**Sequential mutation of a nanobody against UDP-glucose 4-epimerase from Burkholderia**

The target was UDP-glucose 4-epimerase from Burkholderia, possibly as a single domain. The binder, a nanobody, covered a surface made of one edge strand, one face of a helix and the chain's C-terminal tail. Every structure and every effect on binding described here came from a structure prediction model, and none was measured in a laboratory. Residues are numbered sequentially along each chain, not by an antibody scheme.

Target sequence: MTLQGNIHERDWSVEVETRPCESGEFRCRVSVEHGTGAGRFHHTFEHSHAYPTEHEAMIEGLRAGMTWIELKMSQAFNV

Starting nanobody sequence: EVQLVESGGGVVQPGGSLRLSCVASRITSRLRFTAWYRQTPGNQRDWLATIVLRTNTFYADSVKGRFTVSRDNAKNTVYLQMNSLRPEDTALYYCRDNLRDYWGQGTLVTVSS

This is the structural model for those sequences.
Amino acid sequence: MTLQGNIHERDWSVEVETRPCESGEFRCRVSVEHGTGAGRFHHTFEHSHAYPTEHEAMIEGLRAGMTWIELKMSQAFNV
Amino acid sequence: EVQLVESGGGVVQPGGSLRLSCVASRITSRLRFTAWYRQTPGNQRDWLATIVLRTNTFYADSVKGRFTVSRDNAKNTVYLQMNSLRPEDTALYYCRDNLRDYWGQGTLVTVSS
């Protein structure tokens, strides 16, 4: 069973899909998009940590994706 | 120092409603990734709902359809609207800033006849 979560904003998005592990815990895959048109980029990574529940894995995946986006936006702001 | 402050708890009859509020103590500390939890004595804190920015909401199955999380950007305030309350909803309710891992001190909700 998989659980999906997403954050959609004007210039960026984060999508998370959970999956079960052999331990009975859950991992997630995080997909991040940023920008528009030719400047749009897409990045996907597996979250390295497993969590006891599917909802926890989803929420922590969303947190990781949003943290990545905020760092990217902060660098652009602070230039 | 940033502190989160919950309010709106109280005593309510079964089937009743309450709206909880969560604010940051400093106006510059915007609530962007906020969760509500609750805790009964002797148990771990249970996750209830999360709101990311204005409209991205997520709910635990136990409260889906009864609780609604929302955000008022102008007031930098996150709300938890709790409807159709049951005695098992009696707990201390906390908000948490998931990006910076700050917690409030909690607001008590008691549901009893």

On the target, the strand contributed L3 to W12, the helix contributed H55, M58, I59, L62, R63 and M66, and the tail contributed F77 and V79. The surface was therefore largely nonpolar, with charged residues such as E9, E60, R63 and E70 in or around it. In the starting model, F33 of CDR1 lay among I59, L62, R63 and M66, while R32 beside it formed a salt bridge with E70. In CDR2, V52, L53, N56 and F58 covered the strand and part of the helix. Framework residue W47 touched H55, and N98 of CDR3 hydrogen-bonded to R63 through its backbone. Each variant below was compared with the running best, which at first was this starting design.

1. The first variant carried R32G, in CDR1. With this mutation, binding to the target was predicted to be comparable, and the running best was retained. R32 had formed a salt bridge with the target's E70, whereas G32 had no side chain with which to reach the target. In the new model the binder's R100 paired with E70 instead, which may be why the loss cost so little. L99 also gained contact with M66, while N56 lost its hydrogen bonds to E9 and to the backbone of H8.

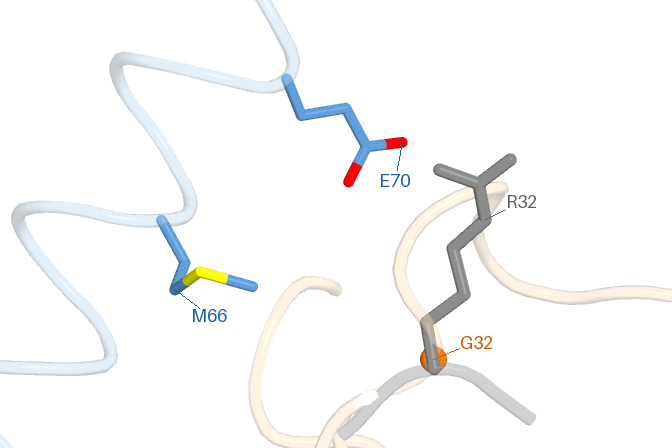
Close-up of R32G with target residues M66 and E70; the old side chain is gray, the new one orange and the target's residues blue. Dashes in these pictures mark polar contacts in a single prediction; the text follows the consensus of the predictions, so the two can differ.

2. The second variant carried V52I, in CDR2. After this mutation, the binder was predicted to show parity in affinity with the running best, which stayed unchanged. V52 had touched the target's I7 and M66; I52 kept both and added L62. The larger side chain was still nonpolar and so suited these neighbors, but the extra contact brought no predicted gain. The model also lost the hydrogen bonds from N56 to E9 and to the backbone of H8, which may have offset it.

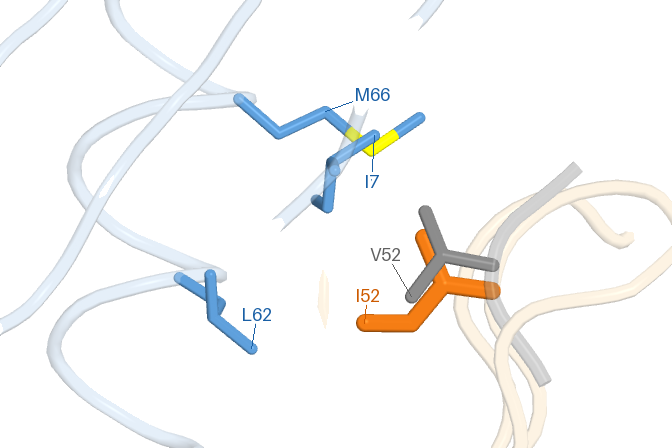
Close-up of V52I with target residues I7, L62 and M66.

3. The third variant carried F33Y, in CDR1. Computationally, the binder carrying it bound unfavorably compared with the running best, and the mutation was not carried forward. F33 had been surrounded by I59, L62, R63 and M66 on the target's helix. The model could not place Y33 with any confidence, so its new contacts cannot be described. Tyrosine differs from phenylalanine only by a hydroxyl group, and a plausible inference is that this polar group was poorly suited to a mostly nonpolar site.

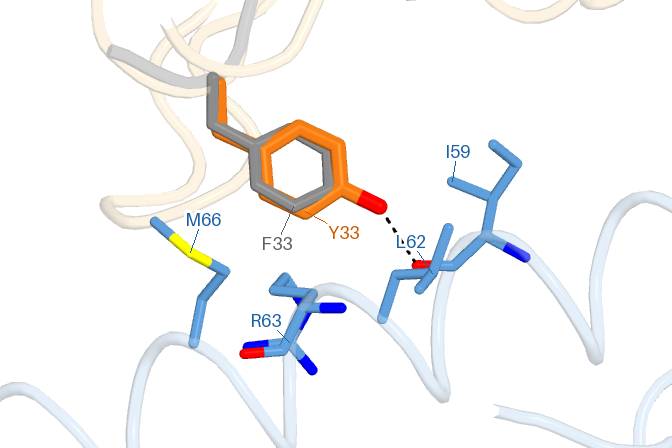
Close-up of F33Y with target residues I59, L62, R63 and M66.

4. The fourth variant carried F58M, at the end of CDR2. With this mutation, binding to the target was predicted to be better, and F58M became part of the running best. Both side chains touched the target's G5, M58 and L62, so the direct contacts did not distinguish them. Around them, W47 gained contact with the target's M58 and D101 gained a salt bridge with R63, while T50 lost its contact with I59. The flexible, nonpolar methionine may simply have fitted this site more easily than the rigid phenylalanine ring.

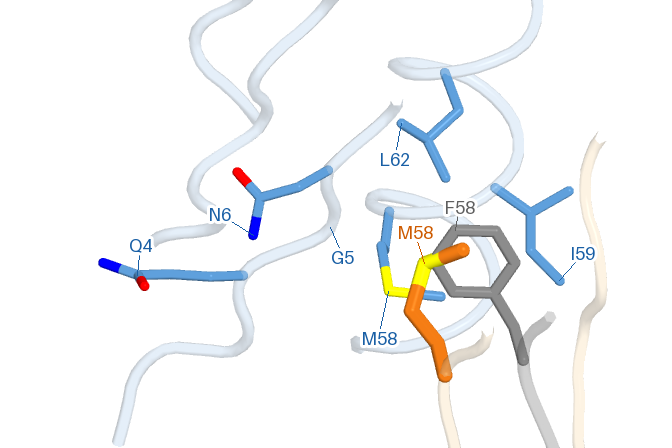
Close-up of F58M with target residues Q4, G5, N6, M58, I59 and L62.

5. The fifth variant carried N98L, in CDR3. After this mutation, the binder was predicted to show a loss in affinity relative to the running best, and N98 was kept. N98 had rested against the target's I59. L98 did the same and also formed a backbone hydrogen bond to R63, so position 98 itself appeared to lose nothing. Elsewhere, W47 lost contact with I59 and D101 lost its salt bridge with R63. The contacts pointed both ways and did not settle why the variant fared worse.

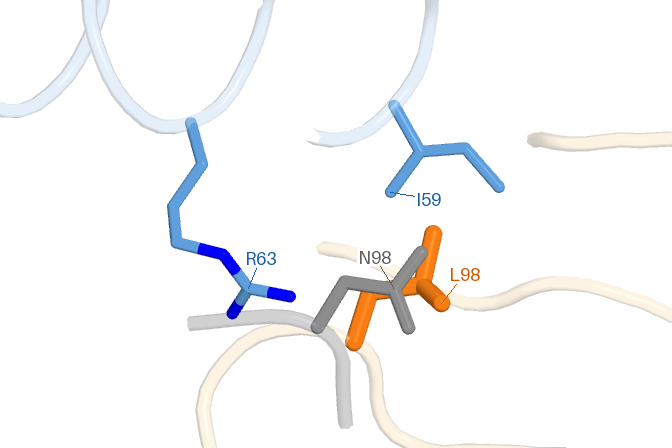
Close-up of N98L with target residues I59 and R63.

6. The sixth variant carried S29T, in CDR1. Computationally, the binder carrying it bound comparably to the running best, which was retained. Neither S29 nor T29 made a lasting contact with the target. The two side chains are also alike, both small and both bearing a hydroxyl group, so a neutral result was unsurprising. The only change at the interface was a backbone hydrogen bond from N98 to the target's R63.

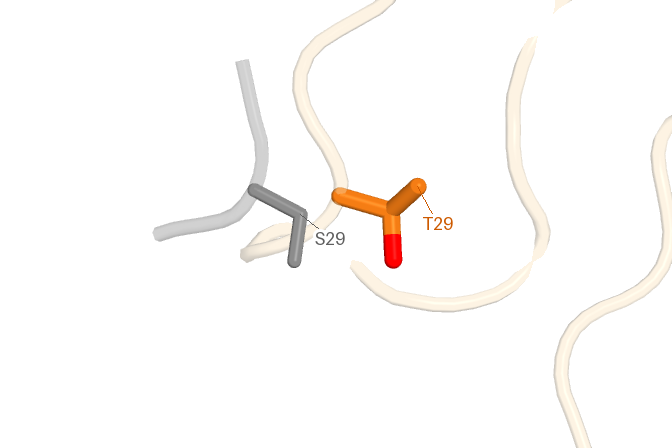
Close-up of S29T, with no target residue close enough to be drawn.

7. The seventh variant carried N56L, in CDR2. With this mutation, binding to the target was predicted to be poorer, and N56 was kept. N56 had touched I7 on the target's strand and hydrogen-bonded to E9 and to the backbone of H8. L56 made none of these contacts and lay against L62 instead. Leucine's side chain cannot hydrogen-bond, which probably contributed, although the same bonds had vanished from the R32G and V52I models without a predicted penalty. The salt bridge to E70 also passed from R32 to R100.

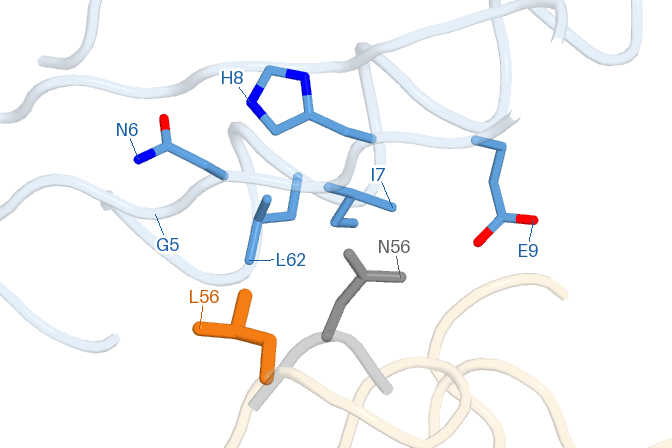
Close-up of N56L with target residues G5, N6, I7, H8, E9 and L62.

8. The eighth variant carried F33L/M58Q, one mutation in CDR1 and one in CDR2. After both, the binder was predicted to show a loss in affinity relative to the running best, and neither was carried forward. L33 kept contact with the target's R63 and M66 but lost I59 and L62. Q58 kept G5 and the target's M58, lost L62, and hydrogen-bonded to the backbone of N6. The loss of nonpolar contact at both positions is a likely reason, but the pair cannot show which mutation mattered more.

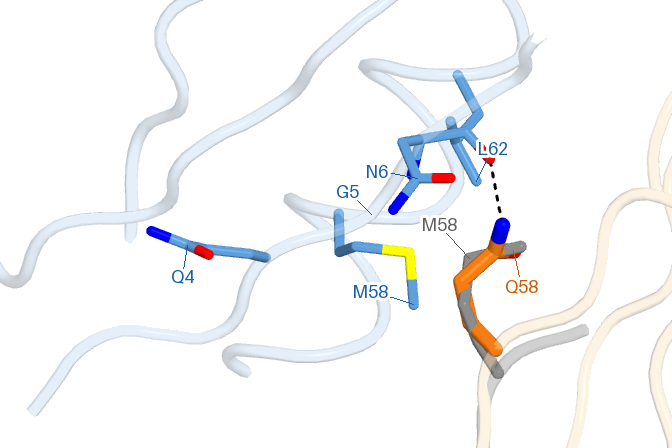
Close-up of M58Q with target residues Q4, G5, N6, M58 and L62.

9. The ninth variant carried L53Y/D101P, in CDR2 and CDR3. Computationally, the binder carrying both bound unfavorably compared with the running best, which stayed as it was. L53 had touched the target's E9 and W12, and Y53 kept only W12. D101 had formed a salt bridge with R63 while lying near E60, which carries the same charge; P101 made no lasting contact. Proline has no charge to pair with R63, which may have contributed, but the separate effects of the two mutations remained unknown.

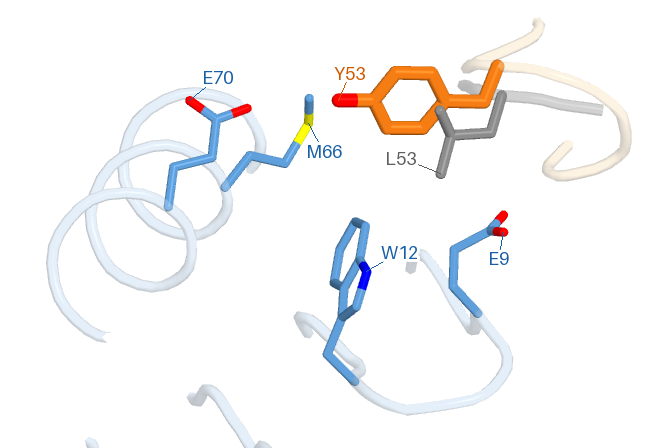
Close-up of L53Y with target residues E9, W12, M66 and E70.

10. The tenth variant carried N98L/L99E, two neighboring mutations in CDR3. With both, binding to the target was predicted to be better, and the pair joined F58M in the running best. As when tested alone, L98 touched the target's I59 and formed a backbone hydrogen bond to R63, while W47 lost I59 and D101 lost R63. L99 had touched M66, whereas E99 lay near E70, a like charge that should not favor binding. Y37 gained contact with H55. N98L alone had been predicted to be worse, so the benefit depended on the combination, and the contacts did not explain it.

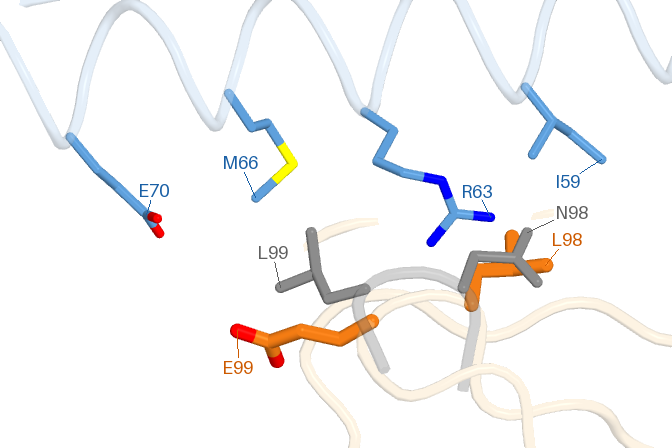
Close-up of N98L/L99E with target residues I59, R63, M66 and E70.

11. The eleventh variant carried T28I, in CDR1. After this mutation, the binder was predicted to show parity in affinity with the running best, which was retained. T28 had made no lasting contact with the target, and neither did I28. Replacing a polar side chain with a larger nonpolar one probably mattered little because position 28 lay outside the modelled interface.

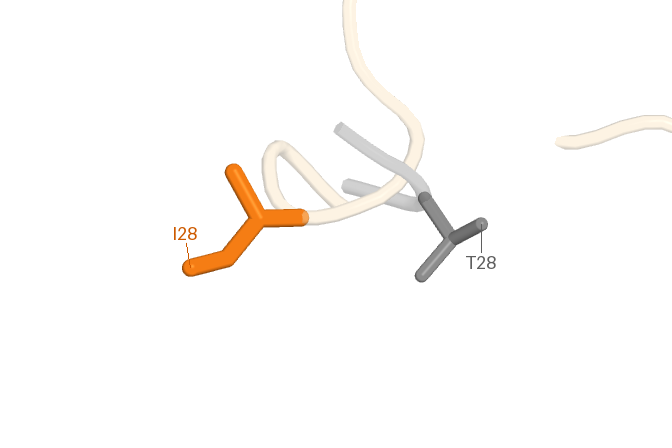
Close-up of T28I, with the old binder laid onto the new pose and no target residue close enough to be drawn.

12. The twelfth variant carried R32I, in CDR1. Computationally, the binder carrying it bound favorably compared with the running best, and the mutation was carried forward. R32 had formed a salt bridge with the target's E70. I32 gave that up and instead lay against F77 and V79 in the C-terminal tail. Isoleucine is nonpolar, as are both of its new neighbors, so this exchange of a charge pair for nonpolar contact is a reasonable explanation for the predicted gain.

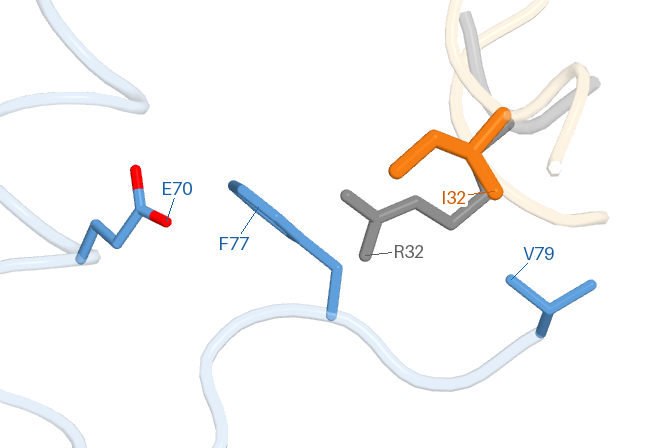
Close-up of R32I with target residues E70, F77 and V79.

13. The thirteenth variant carried L53F, in CDR2. With this mutation, binding to the target was predicted to be comparable, and L53 was kept. Leucine and phenylalanine both touched the target's E9 and W12. Both are also nonpolar, so the aromatic ring probably offered this site nothing that leucine did not already supply.

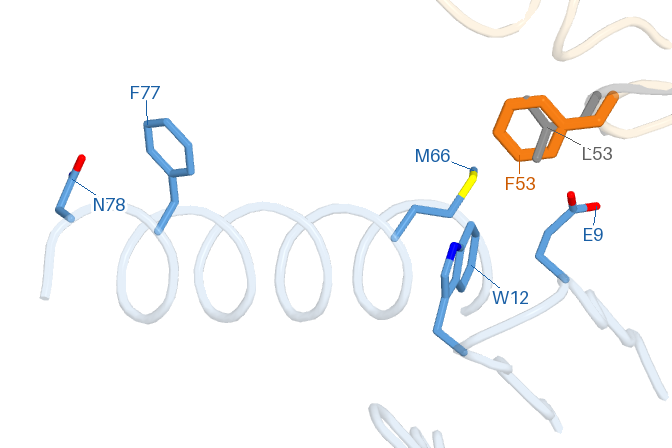
Close-up of L53F with target residues E9, W12, M66, F77 and N78.

14. The fourteenth variant carried M58Y, in CDR2. After this mutation, the binder was predicted to show a large loss in affinity relative to the running best, and M58 was kept. Y58 still touched the target's G5, M58 and L62, and even gained a hydrogen bond to the backbone of N6. The losses lay nearby: Y37 no longer touched H55, and W47 no longer touched L3 or the target's M58. The bulkier, more rigid tyrosine may have disturbed these framework contacts.

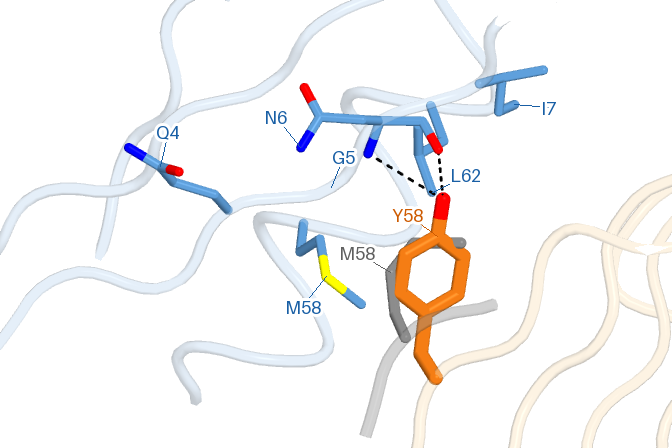
Close-up of M58Y with target residues Q4, G5, N6, I7, M58 and L62.

15. The fifteenth variant carried T50I/V52G, both in CDR2. Computationally, the binder carrying them bound far less favorably than the running best, which was retained. T50 had made only marginal contact with the target's I59, while V52 had rested against I7 and M66. Neither replacement could be placed with confidence. Glycine has no side chain to fill the space left by valine, a probable contributor, although the effect of T50I could not be separated from it.

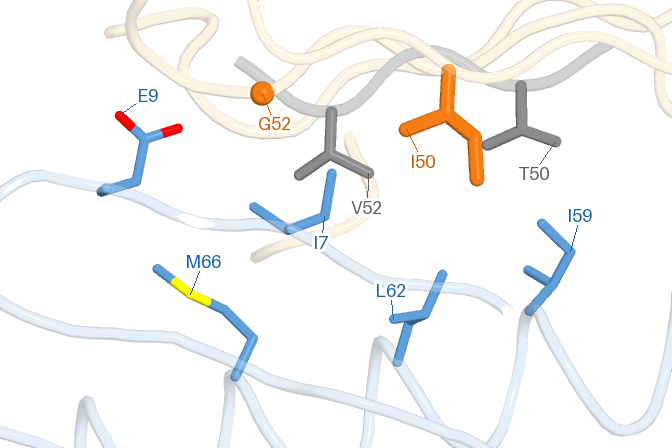
Close-up of T50I/V52G with target residues I7, E9, I59, L62 and M66.

16. The sixteenth variant carried I32L, in CDR1. With this mutation, binding to the target was predicted to be comparable, and I32 was kept. I32 had touched F77 and V79 in the target's tail, whereas L32 made no lasting contact in the model. The two side chains are equally nonpolar and similar in size, which may explain the parity, but the lost contacts suggest that the tail's contribution was modest or uncertain.

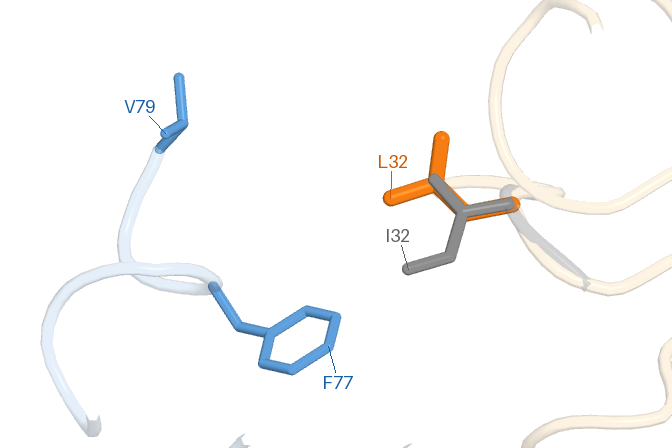
Close-up of I32L with target residues F77 and V79.

The overall best design was the running best after the twelfth variant, which carried R32I/F58M/N98L/L99E relative to the start. It was predicted to bind far better than the starting design, though its modelled interface was only moderately confident.

Final nanobody sequence: EVQLVESGGGVVQPGGSLRLSCVASRITSRLIFTAWYRQTPGNQRDWLATIVLRTNTMYADSVKGRFTVSRDNAKNTVYLQMNSLRPEDTALYYCRDLERDYWGQGTLVTVSS

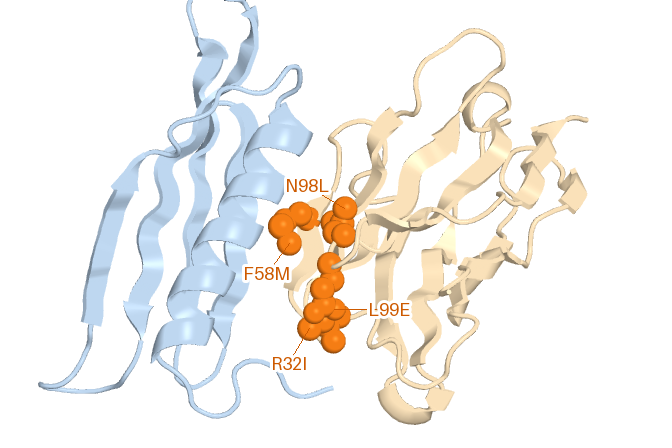
The whole final complex, with the target pale blue, the binder pale orange and the side chains that differ from the start shown as orange spheres.

Taken together, the predictions favored a binder that presents a mainly nonpolar surface to this target, with a few well-placed polar contacts. Position 33 carried the center of the interface and favored phenylalanine against I59, L62, R63 and M66; tyrosine was predicted to be worse, and leucine was tested only alongside M58Q. Position 58 favored methionine over phenylalanine and strongly over tyrosine, so a flexible nonpolar side chain is preferred there, and an added hydrogen bond to N6 did not rescue the alternatives. Position 52 accepted valine or isoleucine against I7 and M66, and glycine is best avoided, although it was tested only with T50I. Position 53 accepted leucine or phenylalanine beside E9 and W12. Position 56 favored asparagine, which can hydrogen-bond to E9 and the backbone of H8.

Position 32 tolerated several side chains, but a nonpolar one near F77 and V79 was predicted to serve better than arginine paired with E70. In CDR3, leucine at 98 was favored only together with glutamate at 99, so the two should be treated as a unit whose benefit remains unexplained. Positions 28 and 29 lay outside the interface and offered little to gain.